Researcher: The target is a 3'-5' exonuclease domain-containing protein from leotiomyceta, possibly just one domain of it, and the binder is a nanobody.

Target sequence: MATVQNYSVVDTIPALSSLISSLNHLPTDPPSLFFDIEGIKLGRHGSISLMSLYVAPQSTTYIIDVHILSAEAFQVADTNNNSLKNILENADIPKVFFNIRNDSDALYSLYSISINGIIDIQLLELAT

Starting nanobody: EVQLVESGGGLVQAGGSLRLSCVASGINVETNIMAWYRQPPGNERDWVATIYGEFLKYADSVKGRFTVSRDNAKNTLYLQMNSLEPEDTATYYCWDLQTKIWGQGTLVTVSS

Predicted structure:
Amino acid sequence: MATVQNYSVVDTIPALSSLISSLNHLPTDPPSLFFDIEGIKLGRHGSISLMSLYVAPQSTTYIIDVHILSAEAFQVADTNNNSLKNILENADIPKVFFNIRNDSDALYSLYSISINGIIDIQLLELAT
Amino acid sequence: EVQLVESGGGLVQAGGSLRLSCVASGINVETNIMAWYRQPPGNERDWVATIYGEFLKYADSVKGRFTVSRDNAKNTLYLQMNSLEPEDTATYYCWDLQTKIWGQGTLVTVSS
Repeated sequence: MATVQNYSVVDTIPALSSLISSLNHLPTDPPSLFFDIEGIKLGRHGSISLMSLYVAPQSTTYIIDVHILSAEAFQVADTNNNSLKNILENADIPKVFFNIRNDSDALYSLYSISINGIIDIQLLELAT
Repeated sequence: EVQLVESGGGLVQAGGSLRLSCVASGINVETNIMAWYRQPPGNERDWVATIYGEFLKYADSVKGRFTVSRDNAKNTLYLQMNSLEPEDTATYYCWDLQTKIWGQGTLVTVSS
């Protein structure tokens, strides 16, 4: 039996703004947001092509097309003046990442995003 | 009291299969963020897979070979391991993100 998963591609500014609006006031325990970054990693010449965001209360994975949206992926604000950059940098919004070393480096070096509020699945074992 | 108990480890030949079990009490595997980790001899503990509702994610090194599932009626998490390689030799741990509780681990040894 095939597993049904909800996927939505976000490659326009209106779609992105709508997504960001839907992320307001989500539960923090357990975390609602699960990020993974995909791209070409050629040392200093790497790039981010896609950002996968699973939103648990919506049971939906959003594929944010960073190749198309470029810096707008992180800067576009919703009607409440929230943006993906704000969400990523806000320590009060827990975000799960699966290999933060690579993802953190890419976000900072390419888009000047200093992520905060991270639950790193890989690194949690090192902290215990 | 929250408790996670892994079982099903053992010695298996390369190319073989094993299914590990993690029986939980004091938490609900259906609603919690559950994960499998492994610790190879002399190395750090590595993430293997996470399950949360319909969300499933696997480490690249096991993708296509390992499958996580659960039996909600038995409050049990499973790790089906196929096409085992000697590099899969490790103590395997079940983990619950919400309580941060680890199981005691079950040893898997894959011989060449």

What is the site like?

Modeller: It spans strands, loops and helices, with target aromatics F34, Y54 and F98, nonpolar P30, P31 and I121, and acidic D36. Numbering is sequential along each chain, without an antibody scheme. All structures and outcomes here are computed predictions, unconfirmed by experiment. Each mutant is compared with the template, the best design so far.

Researcher: Binder F55, in CDR2, rests against target F34, Y54 and F98. What does F55H do?

Modeller: Predicted binding is far weaker, and the nanobody has no reliable placement. Histidine is probably too polar for this aromatic patch.

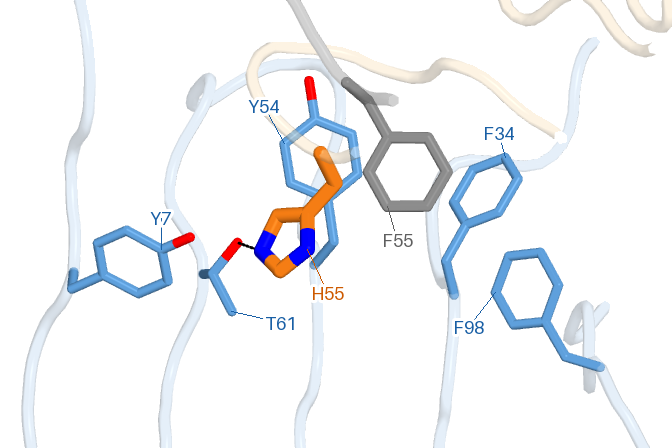
F55H near target F34, Y54 and F98, with the old side chain gray, the new one orange and target residues blue. Here and below, any dashes link polar atoms that lie close in one sampled model; the text goes by what most predictions agree on, which may be fewer bonds.

Researcher: And F55L, against the same three rings?

Modeller: Predicted binding is about unchanged, so the template keeps F55. Leucine touches target F34 and Y54, binder T50 meets target F98, and binder E54 gains a backbone hydrogen bond to target Y54. A ring seems dispensable here.

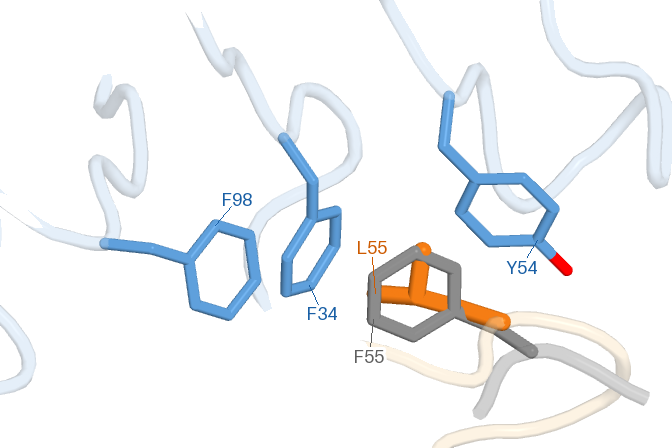
F55L beside target F34, Y54 and F98.

Researcher: Binder K57 touches target F98 and forms a salt bridge with target D36. What about K57M?

Modeller: By the model, it is about equally likely to bind, and lysine stays. Methionine touches both residues plus target A2, which may offset the lost salt bridge.

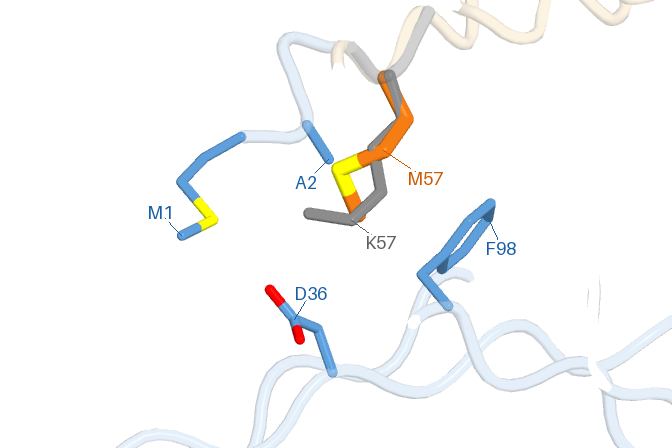
K57M with target A2, D36 and F98.

Researcher: Binder I33 contacts target F34, binder F55 the aromatic patch, and binder L97 target P31. How does I33F+F55V+L97Y fare?

Modeller: It is expected to be a weaker binder. The new rings reach further, F33 adding target P31 and I121, and Y97 adding target P30, but V55 retains only target Y54. Poorer coverage of the patch may be responsible, though the replacements are not separated.

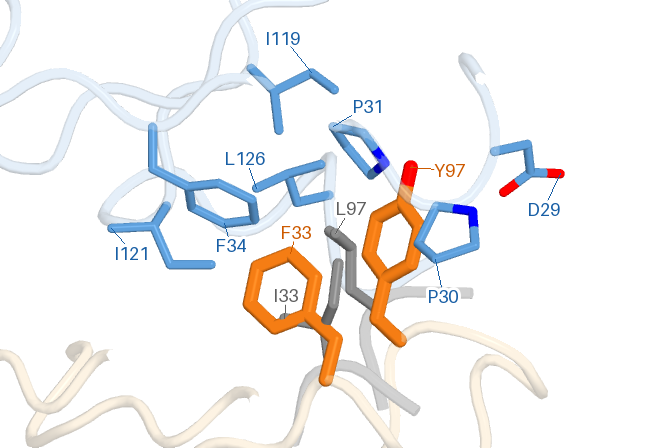
I33F and L97Y among target P30, P31, F34 and I121.

Researcher: Binder T50 only grazes target F98 and I121. What happens with T50N?

Modeller: The mutant is far less likely to bind, by the model, and finds no dependable position. A more polar amide may be costly beside those hydrophobic residues.

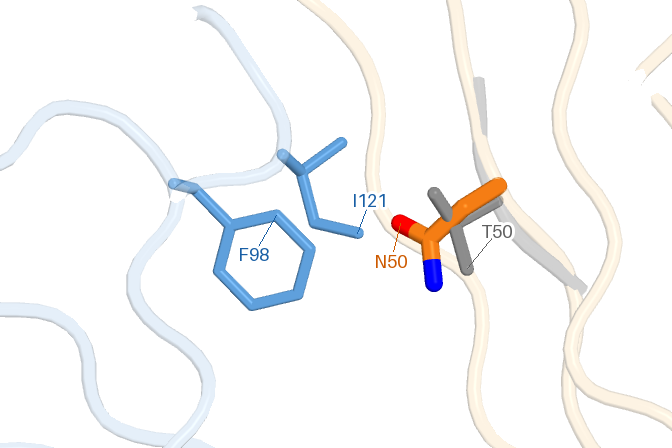
T50N near target F98 and I121.

Researcher: Binder N32, in CDR1, makes no lasting target contact. What about N32H?

Modeller: Predicted binding is stronger, and this becomes the template. Histidine makes no lasting contact either, so the contacts don't explain the gain.

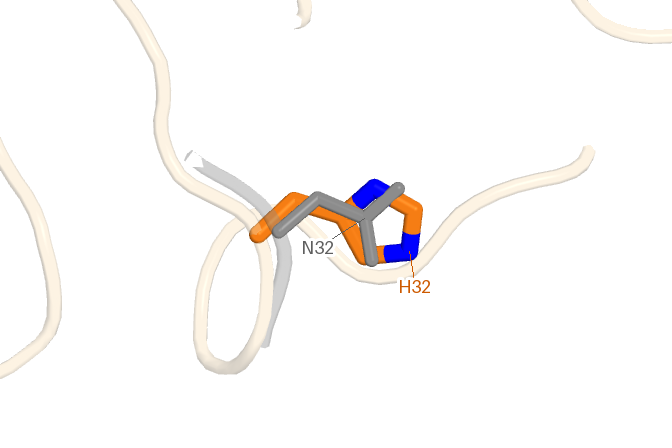
N32H, with no target residue close enough to draw.

Researcher: In this template, binder Y52 touches target F34 and A56, binder E54 meets target T3, and binder F55 covers the patch. What does Y52H+E54N+F55L give?

Modeller: It is expected to be a stronger binder, and all three replacements carry forward. H52 touches target F34, and L55 meets all three aromatics. Binder N54 hydrogen-bonds to the backbone of target V4 and S59, makes backbone hydrogen bonds with target Q5 and Y54, and has another bond to that tyrosine. This network plausibly helps, but no single replacement can take the credit.

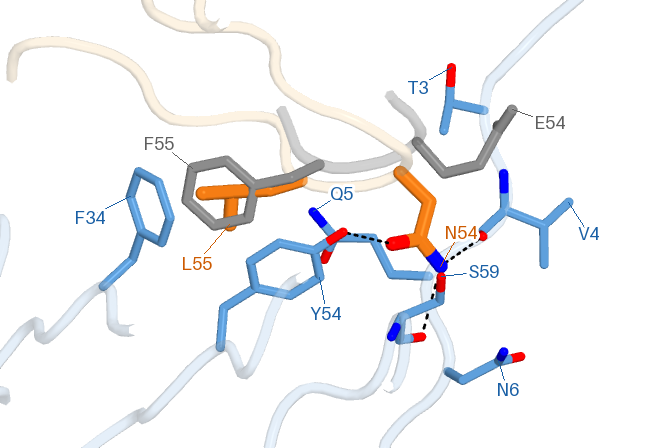
E54N and F55L with target V4, Q5, F34, Y54 and S59.

Researcher: Binder N54 holds that network, binder L56 touches target T3, and binder L97 brushes target P31, I119 and I121. What about N54V+L56I+L97E?

Modeller: Predicted binding is much weaker, with no trustworthy arrangement. Valine cannot form side-chain hydrogen bonds, and glutamate brings charge to a nonpolar surface. Either could matter, as could L56I.

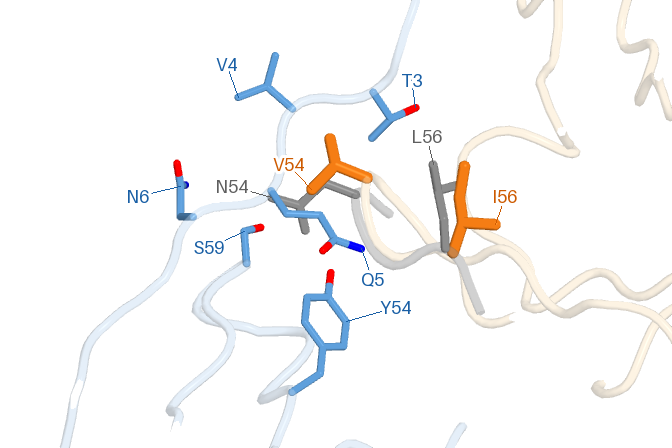
N54V and L56I laid onto the template's pose, near target T3, V4, Y54 and S59.

Researcher: And N28T, at a CDR1 position without steady target contact?

Modeller: Predicted binding hardly changes, and the template stays. Threonine likewise finds no steady partner.

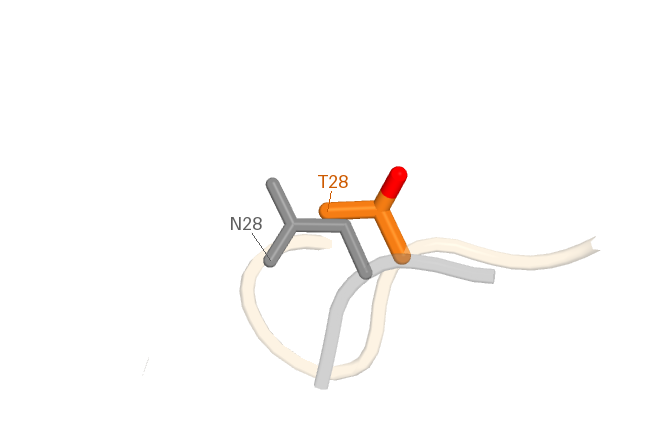
N28T, with no target residue within drawing range.

Researcher: Binder T50 now leans on target F98, with binder L55 on the patch and binder L97 skimming target P31, I119 and I121. How does T50V+L55I+L97I do?

Modeller: By the model, it is much less likely to bind, and its placement is uncertain. All three new side chains are hydrophobic, so shape or the lost threonine hydroxyl may be at fault.

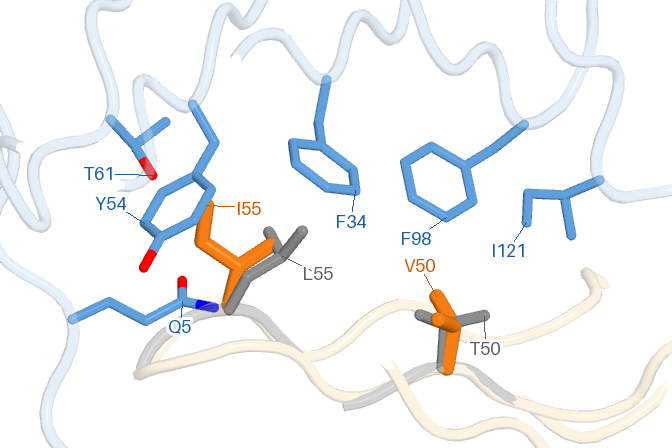
L55I and T50V laid onto the template's pose, near target F34, Y54, F98 and I121.

Researcher: Binder I33 sits against target F34. What does I33V do?

Modeller: Predicted binding is stronger, making this the template. Valine keeps that contact, while binder L97 settles onto target P31 and binder W95 eases off target L124. The smaller side chain may let neighbouring loops seat better.

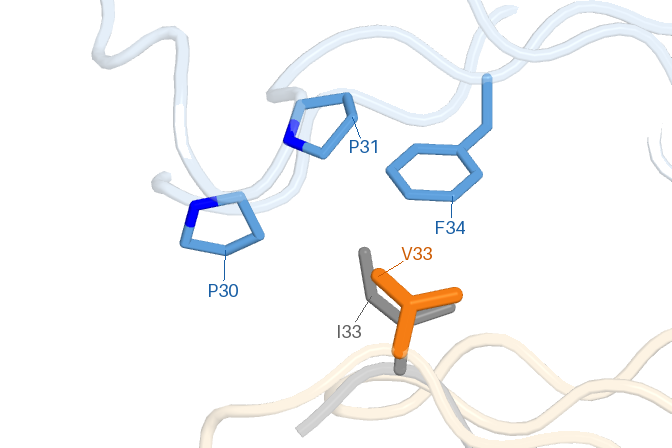
I33V beside target P30, P31 and F34.

Researcher: What about L55I alone, where leucine touches target F34, Y54 and F98?

Modeller: That mutant is expected to be a far weaker binder, and no convincing complex emerges. Isoleucine branches next to the backbone, unlike leucine and phenylalanine, which probably spoils the fit. This could also account for T50V+L55I+L97I.

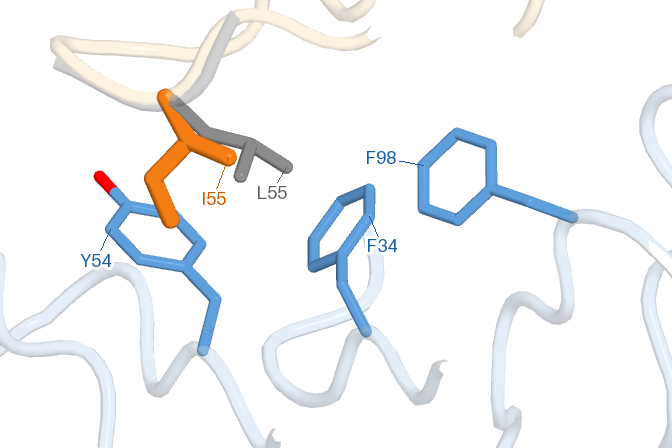
L55I laid onto the template's pose, against target F34, Y54 and F98.

Researcher: Binder G53 grazes target T3 and Y54, binder L55 occupies the patch, and binder K100 has no steady partner. What does G53Y+L55I+K100Y give?

Modeller: Predicted binding is far weaker, without a reliable pose. L55I alone does as much, so this says little about the tyrosines except that they don't rescue it.

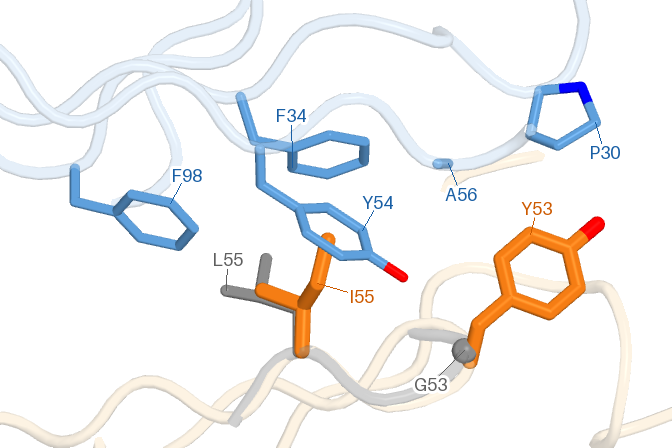
L55I and G53Y laid onto the template's pose, near target P30, F34, Y54 and F98.

Researcher: Binder W95, in CDR3, lightly touches target I121 and L124. And W95H?

Modeller: It is less likely to bind, by the model. Histidine holds no steady contact, and binder H52 loses a backbone hydrogen bond to target Y54, although binder L97 gains target I119. Tryptophan's bulk may support the surrounding interface.

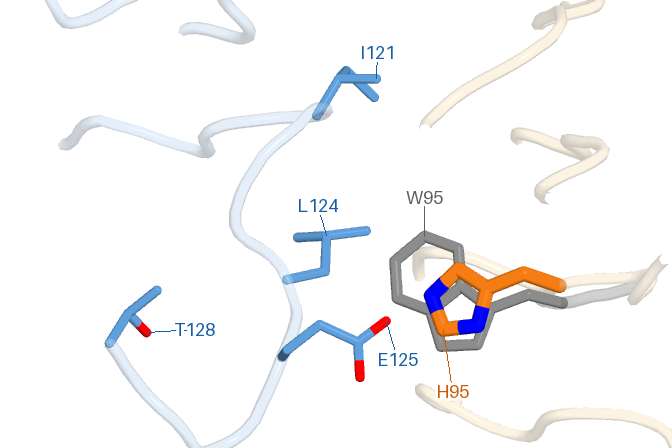
W95H near target I121, L124 and E125.

Researcher: How about L55Y, replacing the leucine against the three target aromatics?

Modeller: Predicted binding is weaker. Tyrosine touches all three and binder W95 regains target L124, but binder N54 loses its packing and backbone hydrogen bond with target Y54. Since phenylalanine matches leucine in the starting design, the added hydroxyl may be what disturbs the loop.

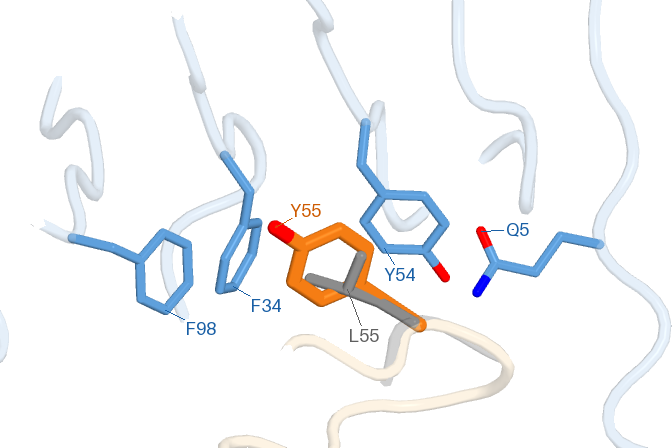
L55Y among target Q5, F34, Y54 and F98.

Researcher: Binder T50, L55 and K57 all touch target F98, and the lysine pairs with target D36. What happens with T50R+L55V+K57N?

Modeller: It is expected to be a much weaker binder and cannot be placed confidently. A bulky charge at 50, early branching at 55 and loss of the salt bridge could each contribute.

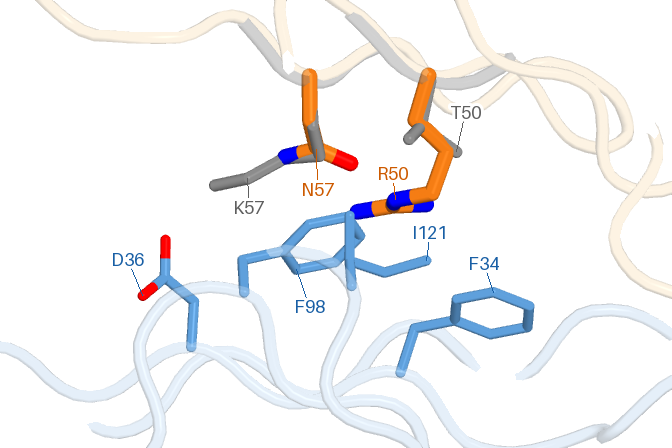
T50R and K57N laid onto the template's pose, near target D36, F98 and I121.

Researcher: Binder L97 rests on target P31. What does L97T do?

Modeller: By the model, the mutant is far less likely to bind, with no settled pose. Threonine is probably too short and polar for this nonpolar surface.

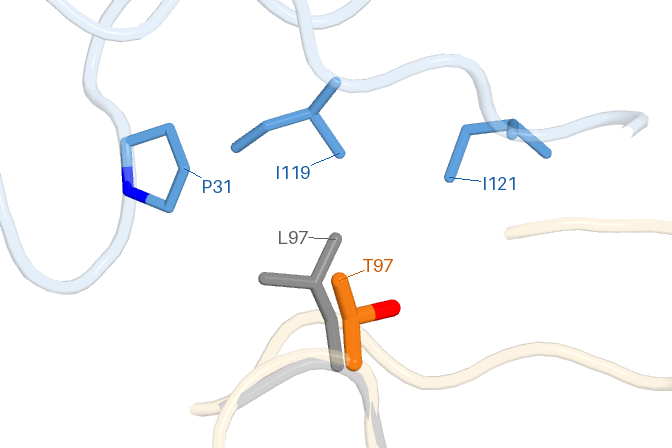
L97T laid onto the template's pose, near target P31, I119 and I121.

Researcher: Which design is best overall?

Modeller: The one carrying N32H+I33V+Y52H+E54N+F55L. Its predicted binding is far stronger than the starting nanobody's, with moderate confidence in the modelled interface.

Final sequence: EVQLVESGGGLVQAGGSLRLSCVASGINVETHVMAWYRQPPGNERDWVATIHGNLLKYADSVKGRFTVSRDNAKNTLYLQMNSLEPEDTATYYCWDLQTKIWGQGTLVTVSS

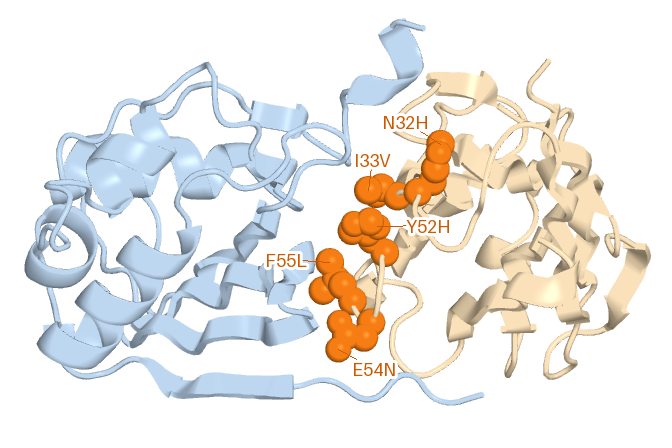
The final complex, with the target pale blue, the binder pale orange and side chains that differ from the start as orange spheres.

Researcher: What does this target want from a binder?

Modeller: The predictions favor an interface centred on CDR2, with leucine or perhaps phenylalanine at binder 55 against target F34, Y54 and F98. Beside it, they favor hydrogen-bonding N54 with H52, judged only together with L55, and small T50 against target F98. Binder K57 pairs with target D36, though methionine does about as well in the starting design.

Elsewhere in the binder, they favor V33 on target F34, L97 on target P31, bulky W95 and, for unclear reasons, H32. Framework Y37 and W47 contact target I121 but are untested. The predictions argue against histidine, tyrosine, isoleucine and probably valine at 55, and against asparagine at 50, histidine at 95 and threonine at 97.